Scientist: The target is the antitermination protein NusB: MEKFNGELKMAQGKGGAYIEIPFNVENVFGAKRVKVKVTFDGVEYRGSIVKMGGGCHIIGVTKEIRGKINKDFGDMVLVTVEKDEEERVVQVPEDLELELARDKEINDTWNSMSFLNRKKYVNWIVSAKREETRSNRVKESLRMLKNKKSLIS

The starting minibinder has 63 residues: SFDFENLTEEDIEEIYQIMKELRDLLENEGLSSRKRSKTLNYYLEIQENLTEEDREIIEDLLQ

Structure prediction before any mutation:
Amino acid sequence: MEKFNGELKMAQGKGGAYIEIPFNVENVFGAKRVKVKVTFDGVEYRGSIVKMGGGCHIIGVTKEIRGKINKDFGDMVLVTVEKDEEERVVQVPEDLELELARDKEINDTWNSMSFLNRKKYVNWIVSAKREETRSNRVKESLRMLKNKKSLIS
Amino acid sequence: SFDFENLTEEDIEEIYQIMKELRDLLENEGLSSRKRSKTLNYYLEIQENLTEEDREIIEDLLQ
Repeated sequence: MEKFNGELKMAQGKGGAYIEIPFNVENVFGAKRVKVKVTFDGVEYRGSIVKMGGGCHIIGVTKEIRGKINKDFGDMVLVTVEKDEEERVVQVPEDLELELARDKEINDTWNSMSFLNRKKYVNWIVSAKREETRSNRVKESLRMLKNKKSLIS
Repeated sequence: SFDFENLTEEDIEEIYQIMKELRDLLENEGLSSRKRSKTLNYYLEIQENLTEEDREIIEDLLQ
């Protein structure tokens, strides 16, 4: 866990708010793109560190968070940051699991995929807000798996 | 423009593609400081308008 005081900055002088990360993200977390669990003055936030060219990294501070901590641009915020480790086991939703069980070839392709690739299919399916769309995403996932394609190239 | 409180899945897919392009621009070492600042602002504005649930979904896709 990393802990620092960061200044709340404006991206264009009136727009989005962010804080610069004062440590080497790649050395500390071992990755360029890092999902993090953060606290801003003790208020929890789950987000991602954004890499900028020139070796700079930042984290966005939403209006909701700024309101909760009652702080504005130029104010110092106590930040804690730790890597948000995702579960190694992908929780396969029941509708997808049932369809995978119906076709050995598709199920074998699914089980041969990396954790990250399986997670991307699941996230795509569960992100559907309407049942019809979710059903269509399950069907499309099965089609892609049958053709031995990854959602990630 | 988007109705961020009532995003359809087509909206979420479109926002994901937009944010992916903005992320790739921000990581580009050759981007001018002015364009980088404008790009960062747009990225952060989208992020701020998303509900917590939609933001977490899109950030998972951006991994």

Where does it sit?

Colleague: Its second helix lies across target strands carrying Y18, V50, M52 and I58. Helix 1 approaches target R33, and helix 3 runs past target K35 and Y45. All structures here are modeled, and the binding effects are estimates that no experiment has checked. Each design is built on and compared with the best so far, the reference.

Scientist: What does E9D+E27R+N28S do?

Colleague: In helix 1, E27 forms a salt bridge with target R33, while E9 has no steady partner. Loop residue N28 grazes target G53. The result is a predicted loss. D9 reaches target K129 and T133, but R27 puts a positive charge beside R33, probably turning attraction into repulsion.

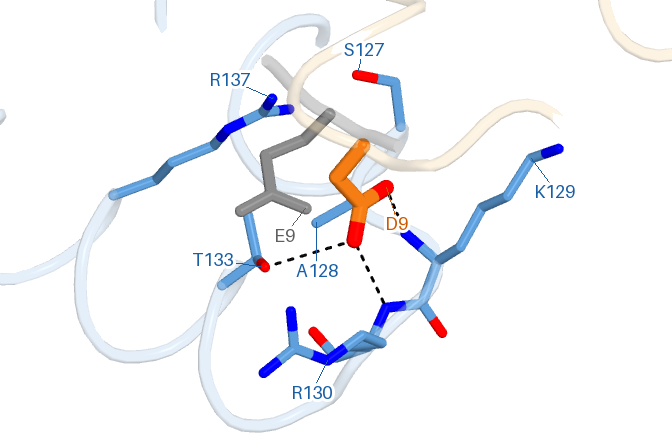
E9D near target K129, R130 and T133, with the old side chain gray, the new one orange and target residues blue. In every panel, a dashed line is a polar contact in that particular model; the text counts only contacts that most of the models share.

Scientist: And N41Q+R55M?

Colleague: N41 in helix 2 and R55 in helix 3 hydrogen-bond to the target backbone, at G16 and R46 respectively. A loss is predicted. Both new side chains keep some packing, but those bonds disappear, which may be the cost.

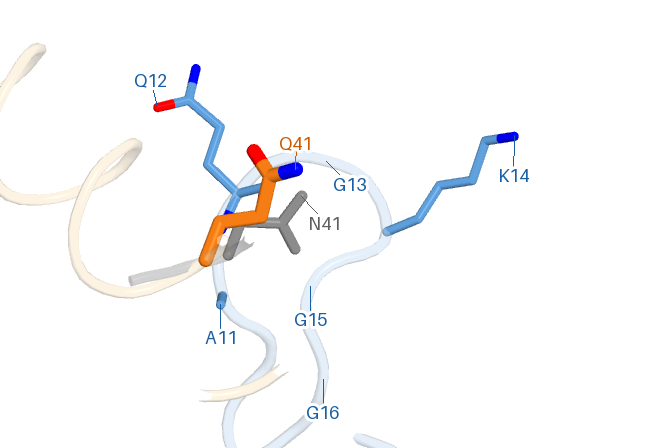
N41Q beside target Q12, G15 and G16.

Scientist: What about S37L+R55Y+L61Y?

Colleague: S37 brushes target A11 and Q12, R55 rests against target Y45, and L61 has no lasting contact. This brings a large predicted loss. Y61 meets target L116, but Y55 only skims the strand, so losing arginine's packing and backbone bond plausibly contributes.

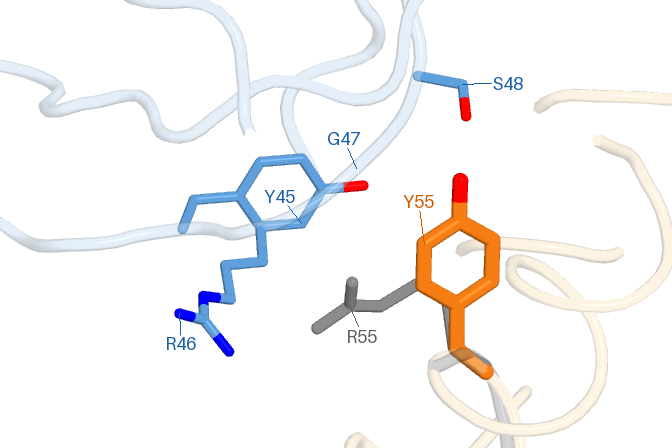
R55Y near target Y45 and R46, with the old binder laid onto the new pose.

Scientist: How does E13H+L61Y fare?

Colleague: Neither original residue, in helices 1 and 3, steadily touches the target. Predicted binding is essentially unchanged. H13 stays free and Y61 just grazes target S114 and F115, apparently adding little.

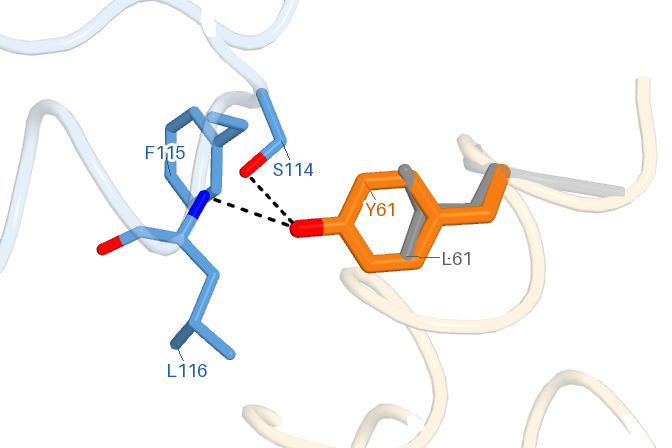
L61Y near target S114, F115 and L116, with the old binder laid onto the new pose.

Scientist: What happens with L7Y+L44E?

Colleague: Loop residue L7 has no regular partner, whereas L44 in helix 2 nestles against target G16 and Y18. The predicted loss is large, and the binder has no reliable placement. Burying a charge where leucine sat is a likely problem.

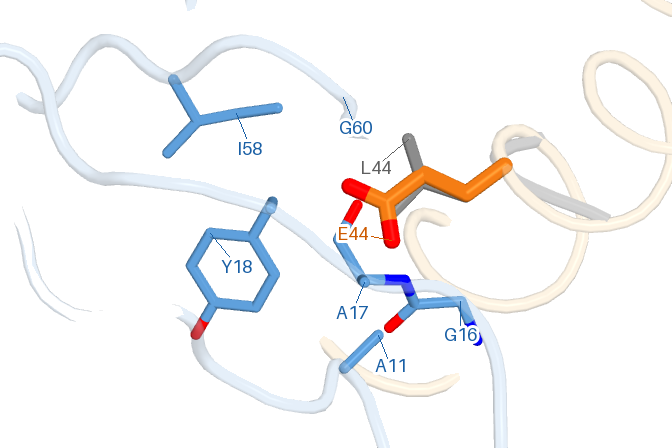
L44E near target G16, Y18 and I58, overlaid on the reference pose.

Scientist: And E29D+L44Y+R55A?

Colleague: Loop residue E29 bonds to the backbone of target G54, while L44 and R55 lean on target Y18 and Y45 respectively. A large loss is predicted, with no trustworthy pose. Tyrosine may crowd leucine's space, and alanine cannot supply arginine's hydrogen bond.

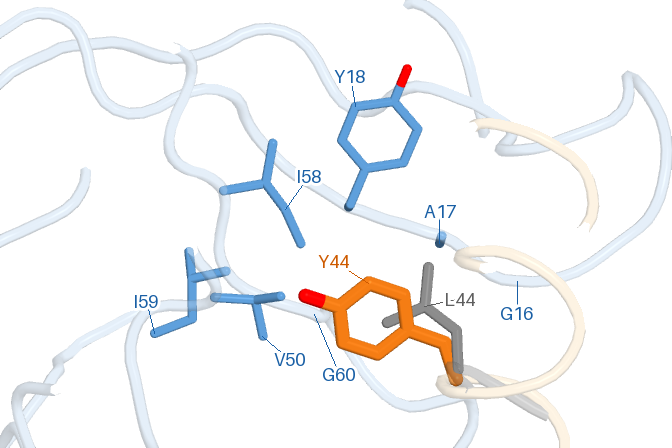
L44Y near target Y18, V50 and I58, overlaid on the reference pose.

Scientist: What about R23F+E29V+L44T?

Colleague: R23 in helix 1 lies against target R33, positive beside positive. E29 touches target G53, and L44 target Y18. Again there is a large predicted loss and no settled pose. Threonine may be too small and polar, though the other replacements could contribute.

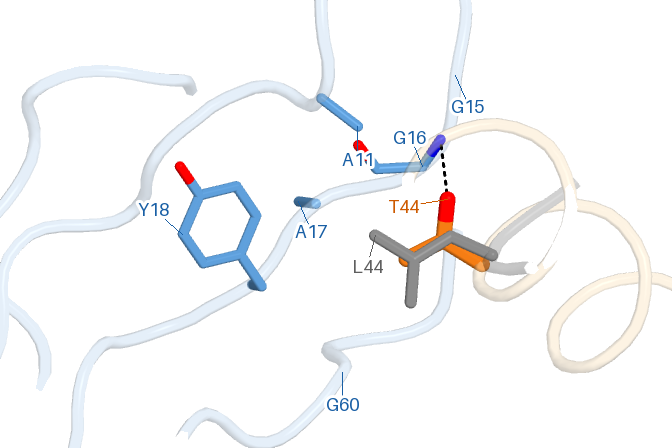
L44T beside target G16 and Y18.

Scientist: What does R36K+K38Y change?

Colleague: Both sit in helix 2, R36 against target M52 and G53, and K38 against target Q12. The prediction stays about level. K36 still touches M52 and bonds to the G53 backbone, while Y38 keeps the Q12 contact, suggesting adequate substitutes.

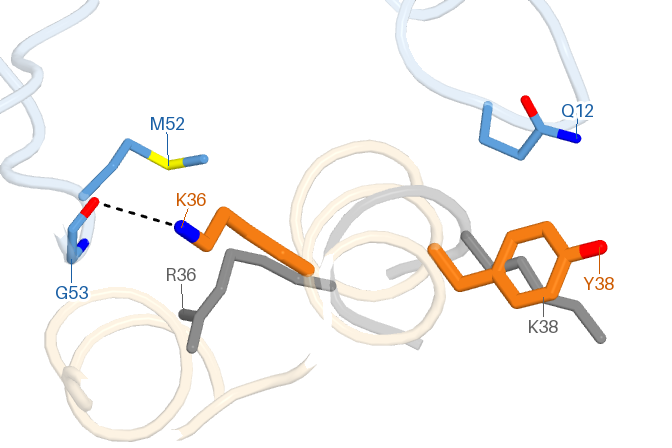
R36K+K38Y beside target Q12, M52 and G53.

Scientist: And E29L+N41D+E48D?

Colleague: All three originals bond to the target backbone, at G54, G16 and K63 respectively, and E48 in helix 2 also pairs with target R66. The design suffers a large predicted loss. Its placement is uncertain, perhaps because several polar contacts are disturbed together.

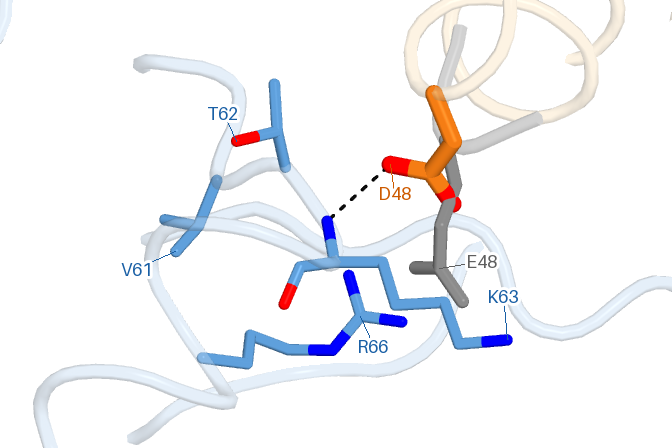
E48D beside target T62, K63 and R66.

Scientist: How about Q47P+E56S?

Colleague: Q47 lightly touches target Y45 and G60, and E56 target R46. A large predicted loss follows, without a dependable pose. Proline probably distorts helix 2, which would matter even at a position with little contact.

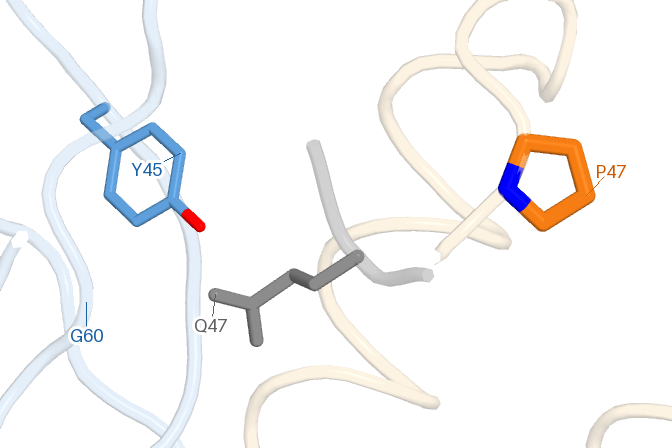
Q47P near target Y45 and G60, overlaid on the reference pose.

Scientist: What comes of E27H+L44I+Q47L?

Colleague: E27 pairs with target R33, L44 covers target G16 and Y18, and Q47 is peripheral. The prediction is a large loss, with the pose unresolved. An acid facing R33 is gone, and isoleucine, branching nearer the backbone, may fit poorly despite being hydrophobic.

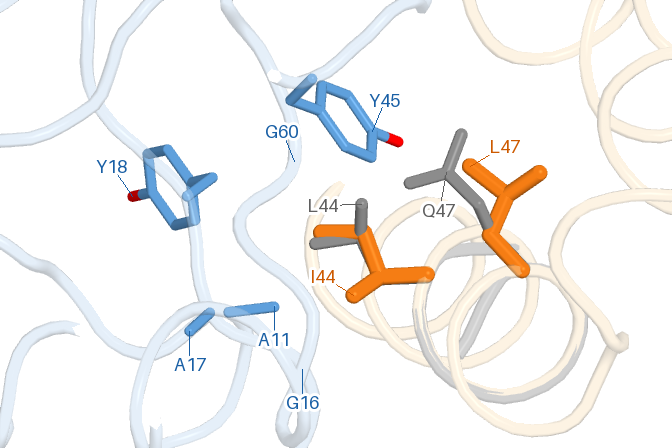
L44I+Q47L near target Y18, Y45 and G60, overlaid on the reference pose.

Scientist: And S37V+L44F?

Colleague: S37 skims target A11, two helical turns from L44 on target Y18. This too is a large predicted loss. V37 meets A11 and F44 extends to target I58, I59 and G60, but binder N41 loses its hold on target Q12 and G16. The bulkier ring may unseat the helix.

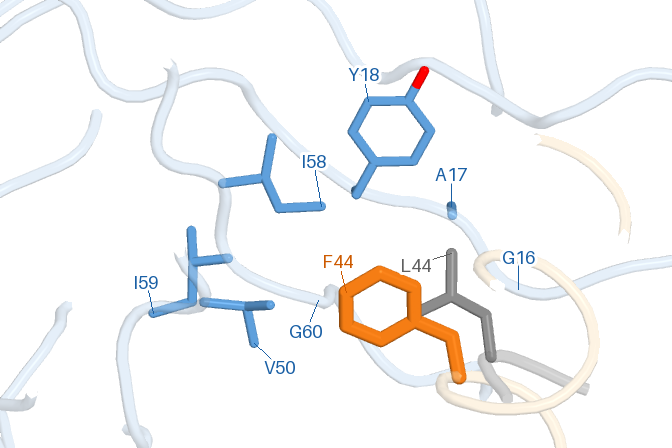
L44F among target G16, Y18, I58 and G60.

Scientist: What about R23L+N41A?

Colleague: R23 faces the like charge of target R33, and N41 bonds to target G16. Here there is a predicted gain, making this the reference. L23 lies against target R33 and V50, and binder D24 now pairs with R33. A41 touches target Q12 but lacks the G16 bond, so that bond is dispensable here. Relieved repulsion is a plausible explanation, though neither replacement is isolated.

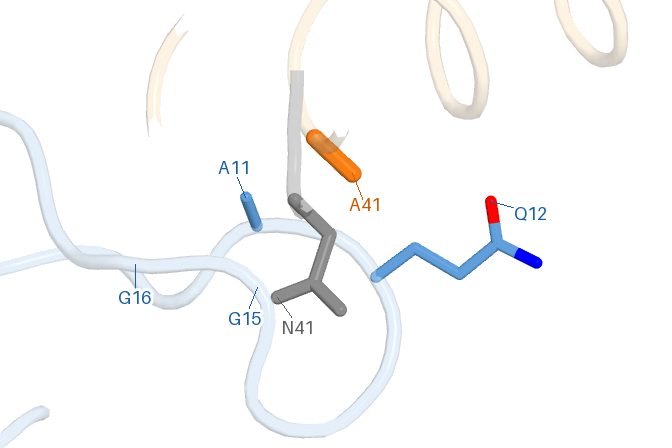
N41A beside target A11, Q12 and G16.

Scientist: What does K20E+E48D+L61E do?

Colleague: K20 in helix 1 grazes target R33, E48 pairs with target R66, and L61 remains unengaged. A gain is predicted, and this becomes the reference. E20 forms a salt bridge with R33. D48 gives up R66 but bonds to the backbone of target K63. E61 hydrogen-bonds to target S114 and the backbone of F115 and L116, as an acid can at the start of a helix. Better charge matching probably helps, but the credit cannot be divided.

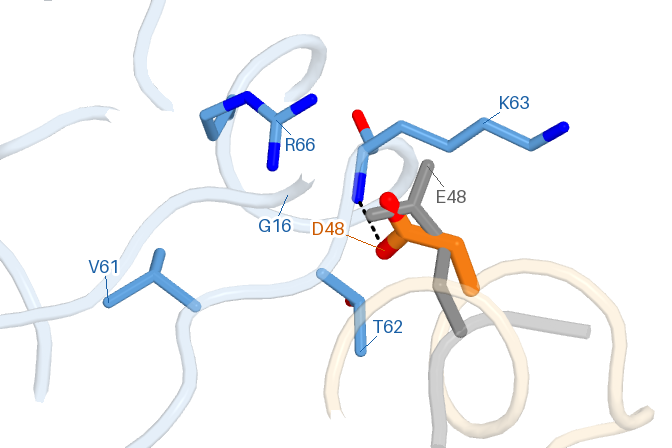
E48D near target T62, K63 and R66.

Scientist: And D24E+Q47E+E59Y?

Colleague: D24 pairs with target R33, Q47 brushes target G60 and T62, and E59 in helix 3 bonds to target S48. No clear change is predicted, so the reference stays. Y59 spreads over target K35, G47 and S48, perhaps offsetting the lost salt bridge at binder position 24 and binder R55's lost backbone bond.

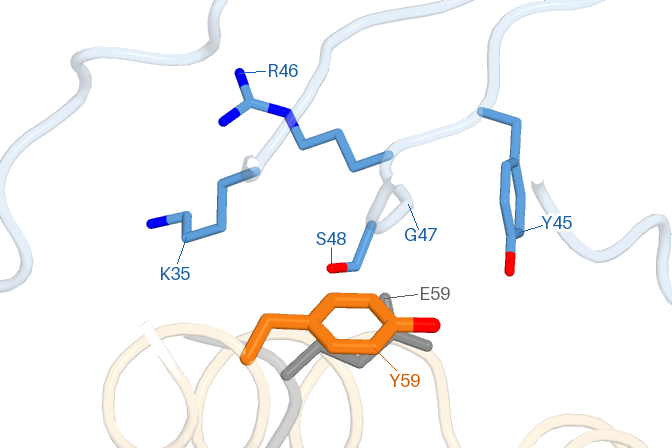
E59Y beside target K35, G47 and S48.

Scientist: How does E9D+D24E fare?

Colleague: E9 now hydrogen-bonds to target N123, and D24 holds target R33. Predicted binding remains about the same. D9 keeps N123 and adds a salt bridge with target K119, possibly balancing E24's faint contact with R33.

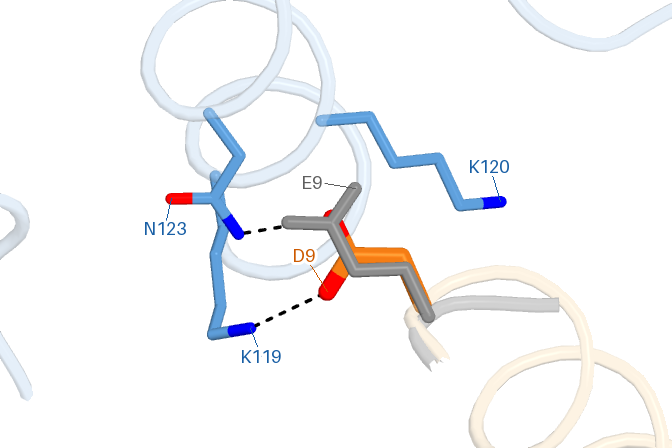
E9D beside target K119, K120 and N123.

Scientist: What about L23Q+D48Y+E59Y?

Colleague: L23 contacts target R33 and V50, D48 target T62 and K63, and E59 target S48. The outcome is a large predicted loss, with no credible pose. Since E59Y is tolerated in another combination, suspicion falls on polarity at binder position 23 or a bulky, uncharged ring at 48.

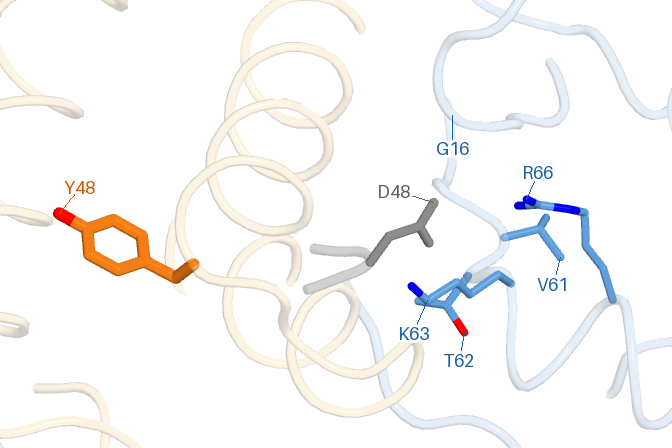
D48Y near target T62, K63 and R66, overlaid on the reference pose.

Scientist: Which design is best overall?

Colleague: The one carrying K20E+R23L+N41A+E48D+L61E, a large predicted gain over the start: SFDFENLTEEDIEEIYQIMEELLDLLENEGLSSRKRSKTLAYYLEIQDNLTEEDREIIEDELQ

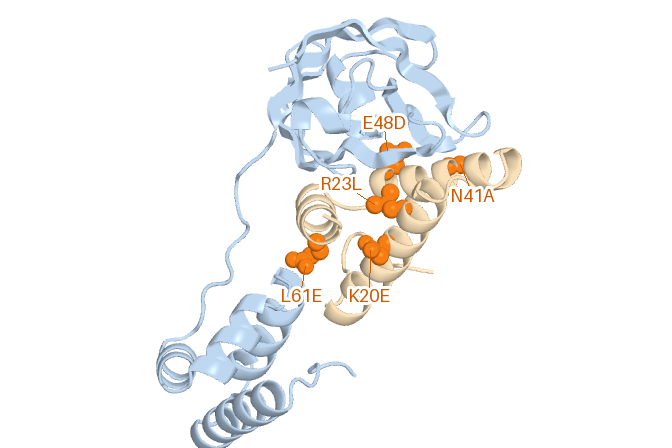
The whole final complex, with the target pale blue, the binder pale orange and side chains that differ from the start as orange spheres.

Scientist: So what does this target want from a binder?

Colleague: The predictions favor a hydrophobic center bordered by acids. Binder L26, L40, Y43 and L44 cover the target patch formed by Y18, V50, M52 and I58. Leucine looks preferable at 44, since every design replacing it shows a large predicted loss, although always alongside other replacements.

Around target R33, they favor binder E20, D24 and E27, with a nonpolar residue at 23. Elsewhere they favor an acid at 48 near target K63, arginine at 55 against target Y45 and R46, and glutamate at 61 beside target S114. Binder E56 and D60 add modeled salt bridges to target R88, and alanine suffices at 41. They argue against positive charges facing R33, proline in helix 2, and extra bulk at 44, even when it adds contacts.